Researcher: The target is a DUF4406 domain-containing protein, and the binder is a nanobody, numbered sequentially.

Target sequence: MKGTIAYIAGPITGRLETYEQEFAAAAAHLKGLGAVVLNPAMLPIGLKSHQSYMNICLPMLREAEAIVMLPGWQDSKGAQMELDEARRIGMPVWHFIHHPPHGAAPTLEVMHHGQ

Starting nanobody: QVQLQESGGGLVQAGGSLRLSCAASGRTSGIKAMGWYRQAPGKERELVATIIDDRYYLYADSVRGRFTIARDNAKNTVYLQMNSLNPEDTAVYYCNAADFPGGVISYDGYWGQGTQVTVSS

Co-folded model of the target and the binder:
Amino acid sequence: MKGTIAYIAGPITGRLETYEQEFAAAAAHLKGLGAVVLNPAMLPIGLKSHQSYMNICLPMLREAEAIVMLPGWQDSKGAQMELDEARRIGMPVWHFIHHPPHGAAPTLEVMHHGQ
Amino acid sequence: QVQLQESGGGLVQAGGSLRLSCAASGRTSGIKAMGWYRQAPGKERELVATIIDDRYYLYADSVRGRFTIARDNAKNTVYLQMNSLNPEDTAVYYCNAADFPGGVISYDGYWGQGTQVTVSS
């Protein structure tokens, strides 16, 4: 993913104690893979409306080449709007996950060529 | 300095499964991420799945829930279990390994030669 411009989307409201760390962790790992990261968590909390954030973030997203969904994005209106916009313009969608999608880590004993 | 060898590709019918393997050899101690990319004819190479620091997973939306990536650190080997395959998954699959040398974040990493996966309808 060298040189890919990636935009991070995820919940902020309801996670005010941790969201900066969650976005920063994703940004650091994506940068380590060679991505250029657009991190909306850089924006201050004090803007006066949700629309003010979207007026900044949606143009920022449109400069990206991929959107990266953080865990909990389903509960965030902002992240849902960003995903909808990314899909509308045909942008690749990636999911950044702390552990395997099904909760159990795959091992050699559970991996097989099944139907 | 690092060599990657893919295996497990082949021809499979839609709805079927395949398991890809990628073994890393050489100076592997600095590798922070291993994963898979794919390239279909006439298309750009795209992310499929990556494991970062044995803790974080990055999946393309198109494969989420169908593909599972796992790493065996004792063997420096990454696996991709591909279930519910469809013709749109037809591509050359490339193994990638990346490190974070000396605090430099941006790095191209190491690539395998690729393995062909063909899904017939």
């Amino acid at each position: 993913m060298k040189g890919t411009i990636a935009y991070i989307a995820g919940p902020i409201t309801g996670r005010l104690e941790t969201y900066e760390q969650e976005f920063a962790a994703a940004a650091a790992h994506l940068k380590g893979l060679g991505a250029v990261v657009l991190n909306p968590a850089m924006l201050p909390i004090g803007l006066k409306s949700h629309q003010s954030y979207m007026n900044i973030c949606l143009p920022m997203l449109r400069e990206a080449e991929a959107i990266v969904m953080l865990p909990g994005w389903q509960d965030s209106k902002g992240a849902q709007m960003e995903l909808d916009e990314a899909r509308r313009i045909g942008m690749p969608v990636w999911h950044f996950i702390h552990h395997p999608p099904h909760g159990a880590a795959p091992t050699l004993e559970v991996m097989h060529h099944g139907q | 300095q690092v060599q990657l060898q893919e295996s497990g590709g082949g021809l499979v019918q839609a709805g079927g499964s395949l398991r890809l393997s990628c073994a890393a050899s050489g100076r592997t101690s600095g590798i922070k991420a291993m994963g898979w990319y794919r390239q279909a004819p006439g298309k750009e190479r795209e992310l499929v799945a990556t494991i970062i620091d044995d803790r974080y997973y990055l999946y393309a939306d198109s494969v989420r829930g169908r593909f599972t990536i796992a790493r065996d650190n004792a063997k420096n080997t990454v696996y991709l279990q591909m279930n519910s395959l469809n013709p749109e998954d037809t591509a050359v699959y490339y193994c990638n390994a990346a490190d974070f040398p000396g605090g430099v974040i941006s790095y191209d990493g190491y690539w395998g030669q690729g393995t062909q996966v063909t899904v017939s309808s």

All structures and outcomes here are computer predictions, not measurements.

Round 1 makes Y56K and Y57L in the nanobody's CDR2. Y56 rests against target H29, F96 and H98, while Y57 pairs backbones with target I97 and touches H99. What happens?

Modeller: Predicted affinity falls sharply, and no reliable pose emerges. Losing both rings probably strips packing from the target's strand. Pairs that rank worse are dropped, so each round builds on the best design so far, currently the start.

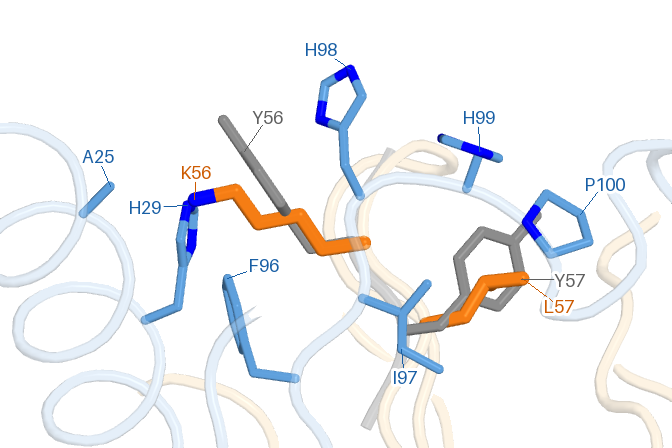
Y56K and Y57L overlaid on the earlier pose near target H29 and F96–H99, with old side chains gray, new ones orange and the target blue. Each close-up shows one of several predicted models, with close polar atoms joined by dashes; a bond that most other predictions lack is treated as absent in the text.

Researcher: Round 2 combines L58Q in CDR2 with F100S in CDR3. L58 nestles against target L30, W94 and F96, and F100 against target G32.

Modeller: It ranks far worse, with no dependable placement. A polar amide likely suits that hydrophobic patch poorly, though losing F100's ring may contribute.

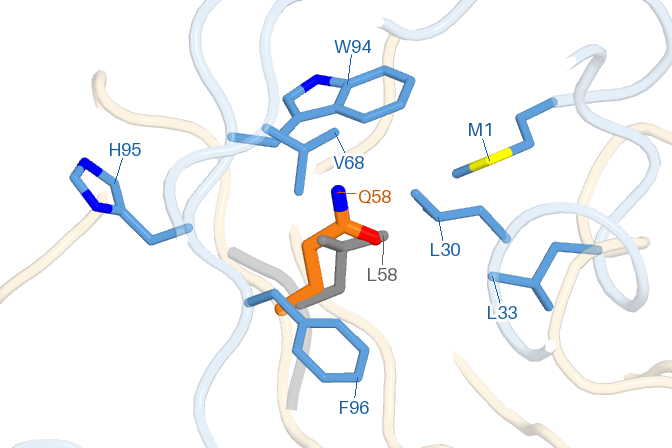
L58Q overlaid on the earlier pose, near target L30, W94 and F96.

Researcher: Round 3 makes R55G in CDR2 and A98I in CDR3. R55 leans on target H98, and A98 only grazes target L33.

Modeller: Predicted affinity increases greatly, and both substitutions are kept. G55 forms a backbone-to-backbone hydrogen bond with target H99, and I98 packs against target L33. Glycine's flexibility may extend the strand pairing while isoleucine fills a hydrophobic gap, but their shares can't be separated.

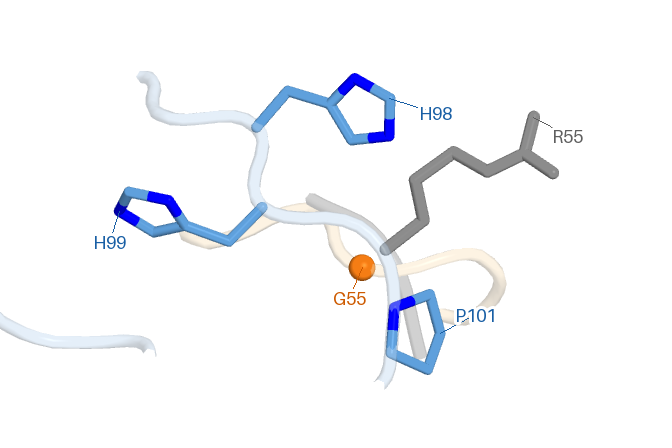
R55G beside target H98, H99 and P101.

Researcher: Round 4 tries D54V and L58E, both in CDR2. D54's backbone hydrogen-bonds to target H98, and L58 now touches target M1 as well as its earlier patch.

Modeller: The pair is predicted to destabilize the complex severely, leaving no credible pose. Burying a charge among hydrophobic residues is probably costly, and valine may also strain the loop.

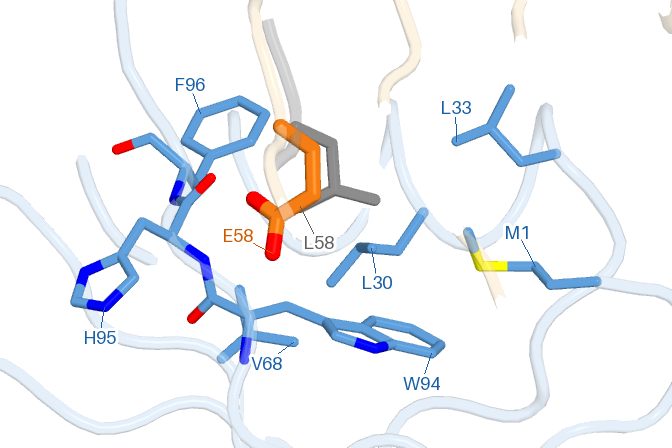
L58E overlaid on the earlier pose, near target M1, L30, W94 and F96.

Researcher: Round 5 pairs Y56F, at the ring against target H29, F96 and H98, with G103R, at a CDR3 position without lasting contact.

Modeller: Predicted affinity is lower. F56 keeps the same neighbours and R103 finds no steady partner, so the contacts don't explain the loss.

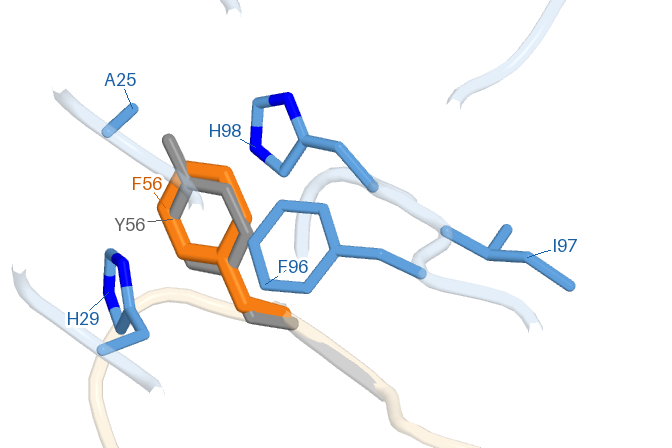
Y56F among target H29, F96 and H98.

Researcher: Round 6 makes D54G and F100Y. D54 has its backbone bond to target H98, and F100 now just brushes target G32.

Modeller: This ranks better and becomes the best design so far. G54 keeps the bond and Y100 stays peripheral, so no new contact accounts for it. A second glycine might ease the CDR2 turn, but either substitution could be responsible.

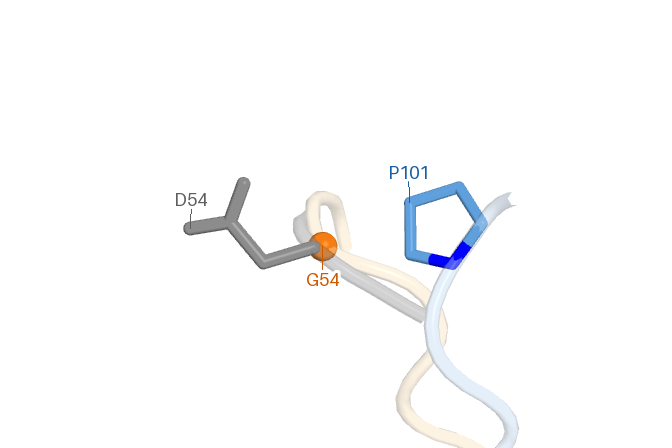
D54G near target P101.

Researcher: Round 7 brings A33V in CDR1 and I105V in CDR3. A33 lightly touches target L33, and I105 now has no stable contact.

Modeller: Predicted affinity decreases steeply, and the nanobody can't be placed with confidence. Valine at 33 may crowd its neighbours, though these sparse contacts say little.

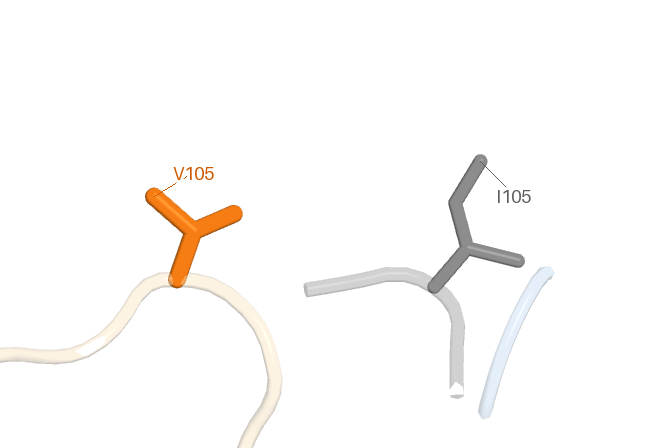
I105V overlaid on the earlier pose, with no target residue close enough to draw.

Researcher: Round 8 tries Y57L with G103S. Y57 lies along target I97 and H99, while G103 holds nothing steadily.

Modeller: The variant ranks much worse and has no trustworthy pose. Leucine could still pair backbones, so the missing ring may matter, but neither appearance of Y57L isolates it.

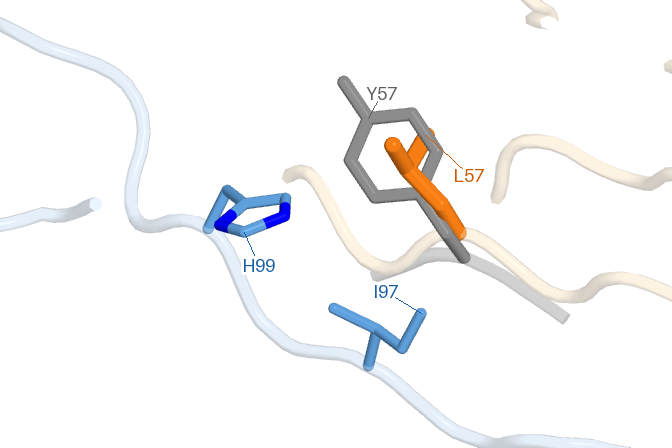
Y57L overlaid on the earlier pose, beside target I97 and H99.

Researcher: Round 9 combines A33V, at the edge of target L33, with V104G, at a CDR3 residue lacking a regular partner.

Modeller: Predicted affinity is far lower, with no settled pose. A33V is common to this loss and round 7's, suggesting little room at that position.

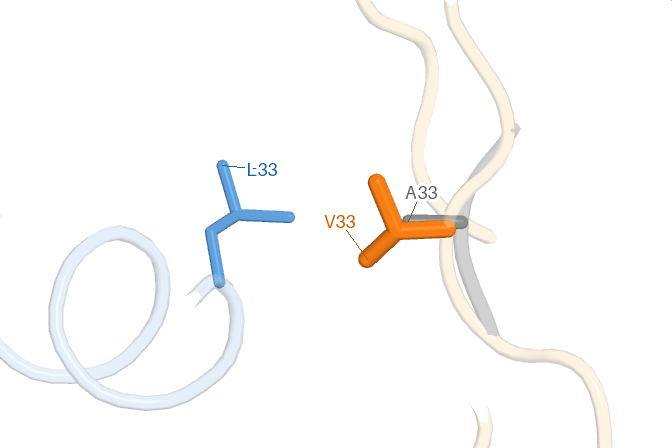
A33V overlaid on the earlier pose, near target L33.

Researcher: Round 10 puts V104G with I52A in CDR2. I52 packs against H29 and L33 on the target's helix.

Modeller: It ranks worse. A52 scarcely reaches target H29, G104 remains unengaged, and L58 loses target M1. Nanobody T50 gains a hydrogen bond to target H29 and Y56 meets target A25, apparently too little to replace isoleucine's packing. This milder loss with V104G also points toward A33V in round 9.

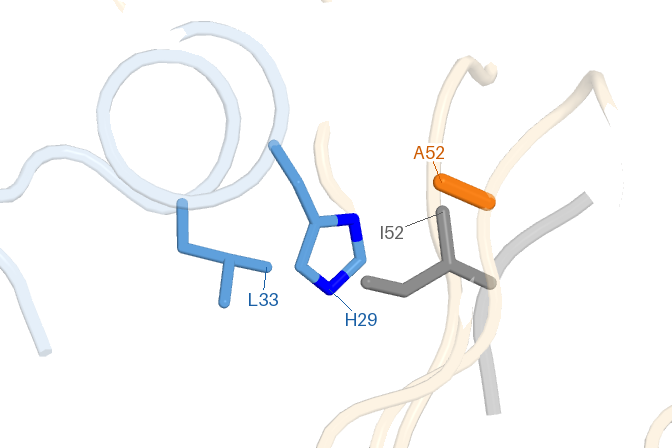
I52A beside target H29 and L33.

Researcher: Round 11 again makes I52A at target H29 and L33, now with G109D in CDR3, where glycine has no persistent contact.

Modeller: A large drop in predicted affinity follows, and the pose shifts. A52 skims target H29, and D109 skims target K2. Nanobody T50 bonds to target H29, Y57 packs on target I97, and framework T68 meets target M111. The steeper loss suggests aspartate adds a cost, perhaps by restricting CDR3's backbone.

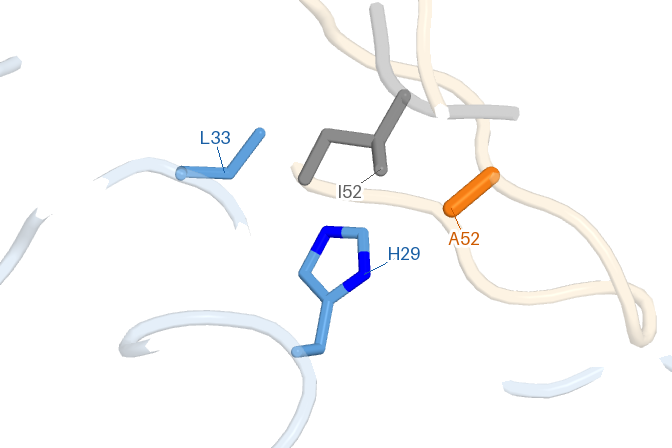
I52A with target H29 and L33.

Researcher: Round 12 makes L58Y and Y107F. L58 sits among target M1, L30, W94 and F96, while Y107 in CDR3 grazes target K2.

Modeller: These are predicted to destabilize the complex strongly, and no convincing pose remains. Tyrosine may be too bulky or too polar for leucine's niche, although Y107F could contribute.

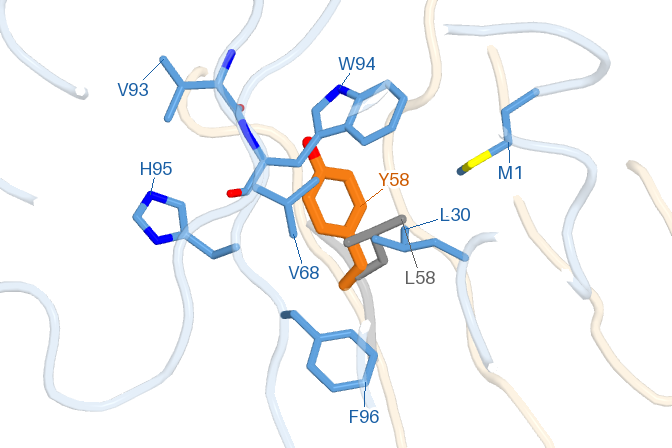
L58Y overlaid on the earlier pose, near target M1, L30, W94 and F96.

Researcher: Round 13 tries Y57R, beside target I97 and H99, with I105L, which has no firm contact to lose.

Modeller: The ranking is far worse and the placement uncertain. Flexible, charged arginine probably can't reproduce tyrosine's packing on target H99.

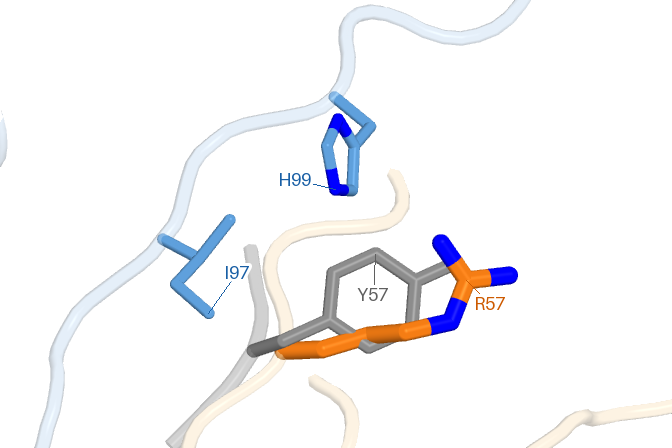
Y57R overlaid on the earlier pose, beside target I97 and H99.

Researcher: Round 14 combines G54P and Y107F. G54's backbone bonds to target H98, and Y107 brushes target K2.

Modeller: Predicted affinity decreases greatly. P54 loses the bond, while F107 keeps its faint contact. Rigid proline, which lacks a backbone NH, is the likelier cause, though Y107F isn't cleared.

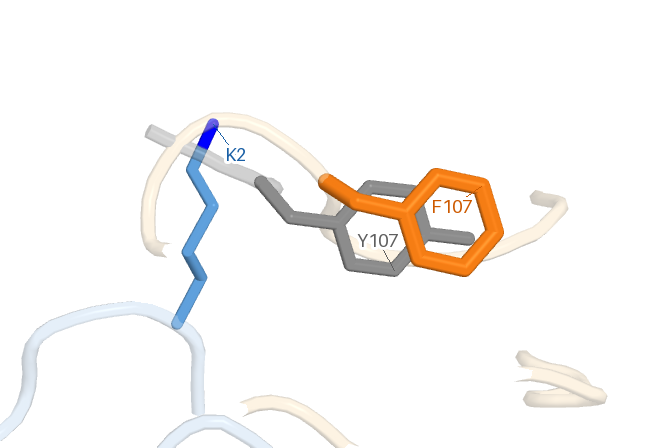
Y107F near target K2.

Researcher: Round 15 makes Y56D and, in CDR3, S106R. Y56 covers target H29, F96 and H98, and S106 just reaches target K2.

Modeller: It ranks much worse, without a reliable pose. Aspartate likely leaves those rings uncovered, and arginine might repel the target's lysine.

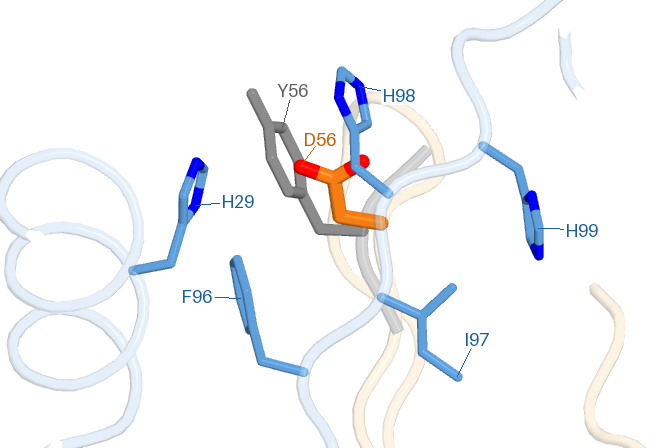
Y56D overlaid on the earlier pose, near target H29, F96 and H98.

Researcher: Round 16 pairs L58S, in the target's hydrophobic patch around W94, with P101S, at a CDR3 position without steady contact.

Modeller: Predicted affinity is much lower, and the nanobody docks differently. S58 hydrogen-bonds to target E109 and touches M111, while S101 stays unengaged. Small, polar serine seems unable to anchor the original pose.

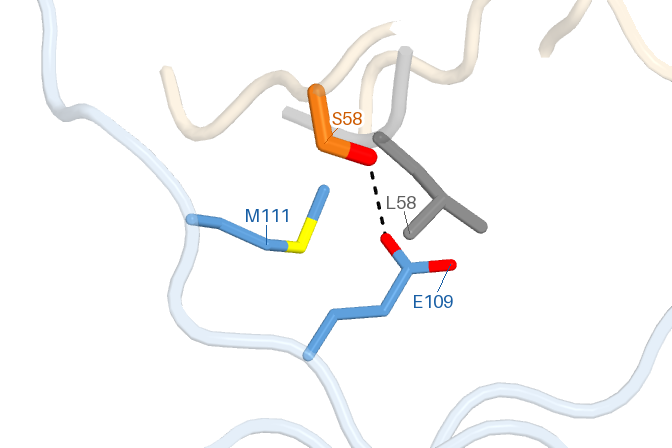
L58S near target E109 and M111, with the old binder overlaid on the new pose.

Researcher: Round 17 tries L58N in that same patch, with I105V away from any lasting contact.

Modeller: Predicted affinity drops heavily, and no pose is dependable. Asparagine is near leucine's size, so polarity is a plausible cause, although I105V also featured in round 7's loss.

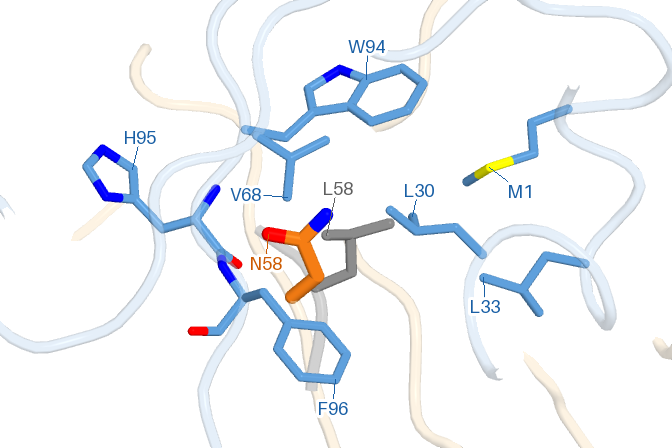
L58N overlaid on the earlier pose, near target M1, L30, W94 and F96.

Researcher: Round 18 makes Y57K, along target I97 and H99, and Y107I, at the fringe of target K2.

Modeller: The pair is predicted to destabilize the complex greatly, leaving the pose unresolved. Every replacement of Y57 removes its ring and fares badly, though always with a second substitution.

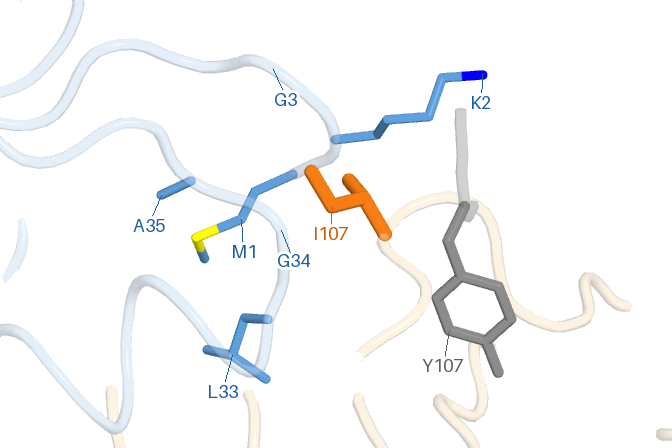
Y107I overlaid on the earlier pose, near target M1, K2 and L33.

Researcher: Which design is best overall?

Modeller: The round 6 design, carrying D54G, R55G, A98I and F100Y. It ranks far better than the start, and its predicted interface is moderately confident.

Final sequence: QVQLQESGGGLVQAGGSLRLSCAASGRTSGIKAMGWYRQAPGKERELVATIIDGGYYLYADSVRGRFTIARDNAKNTVYLQMNSLNPEDTAVYYCNAIDYPGGVISYDGYWGQGTQVTVSS

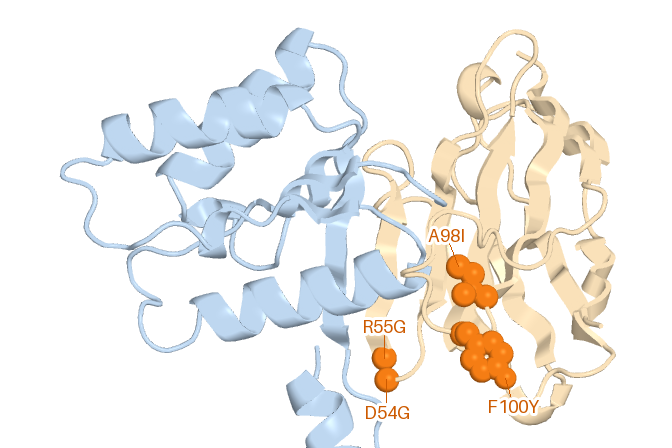
The final complex, with the target pale blue, the binder pale orange and side chains that differ from the start as orange spheres.

Researcher: What does this target want from a binder?

Modeller: The predictions favor backbone pairing along its V93–H99 strand, supplied by nanobody G55, Y57, Y59 and D61, with G54 also bonding to target H98. They favor glycines at 54 and 55, tyrosines at 56 and 57, and leucine at 58 against target M1, L30, W94 and F96. Isoleucines at 52 and 98 cover target L33 on the helix.

Untested support comes from nanobody Y37 and L47 around target M1, R64 on target H95, D108 on target K2, and D61's salt bridge to target R87.

The predictions disfavor polar, charged or bulky residues at 58, losing the rings at 56 or 57, proline at 54, alanine at 52, valine at 33 and probably aspartate at 109. Because substitutions always come in pairs, each single-position preference remains an inference.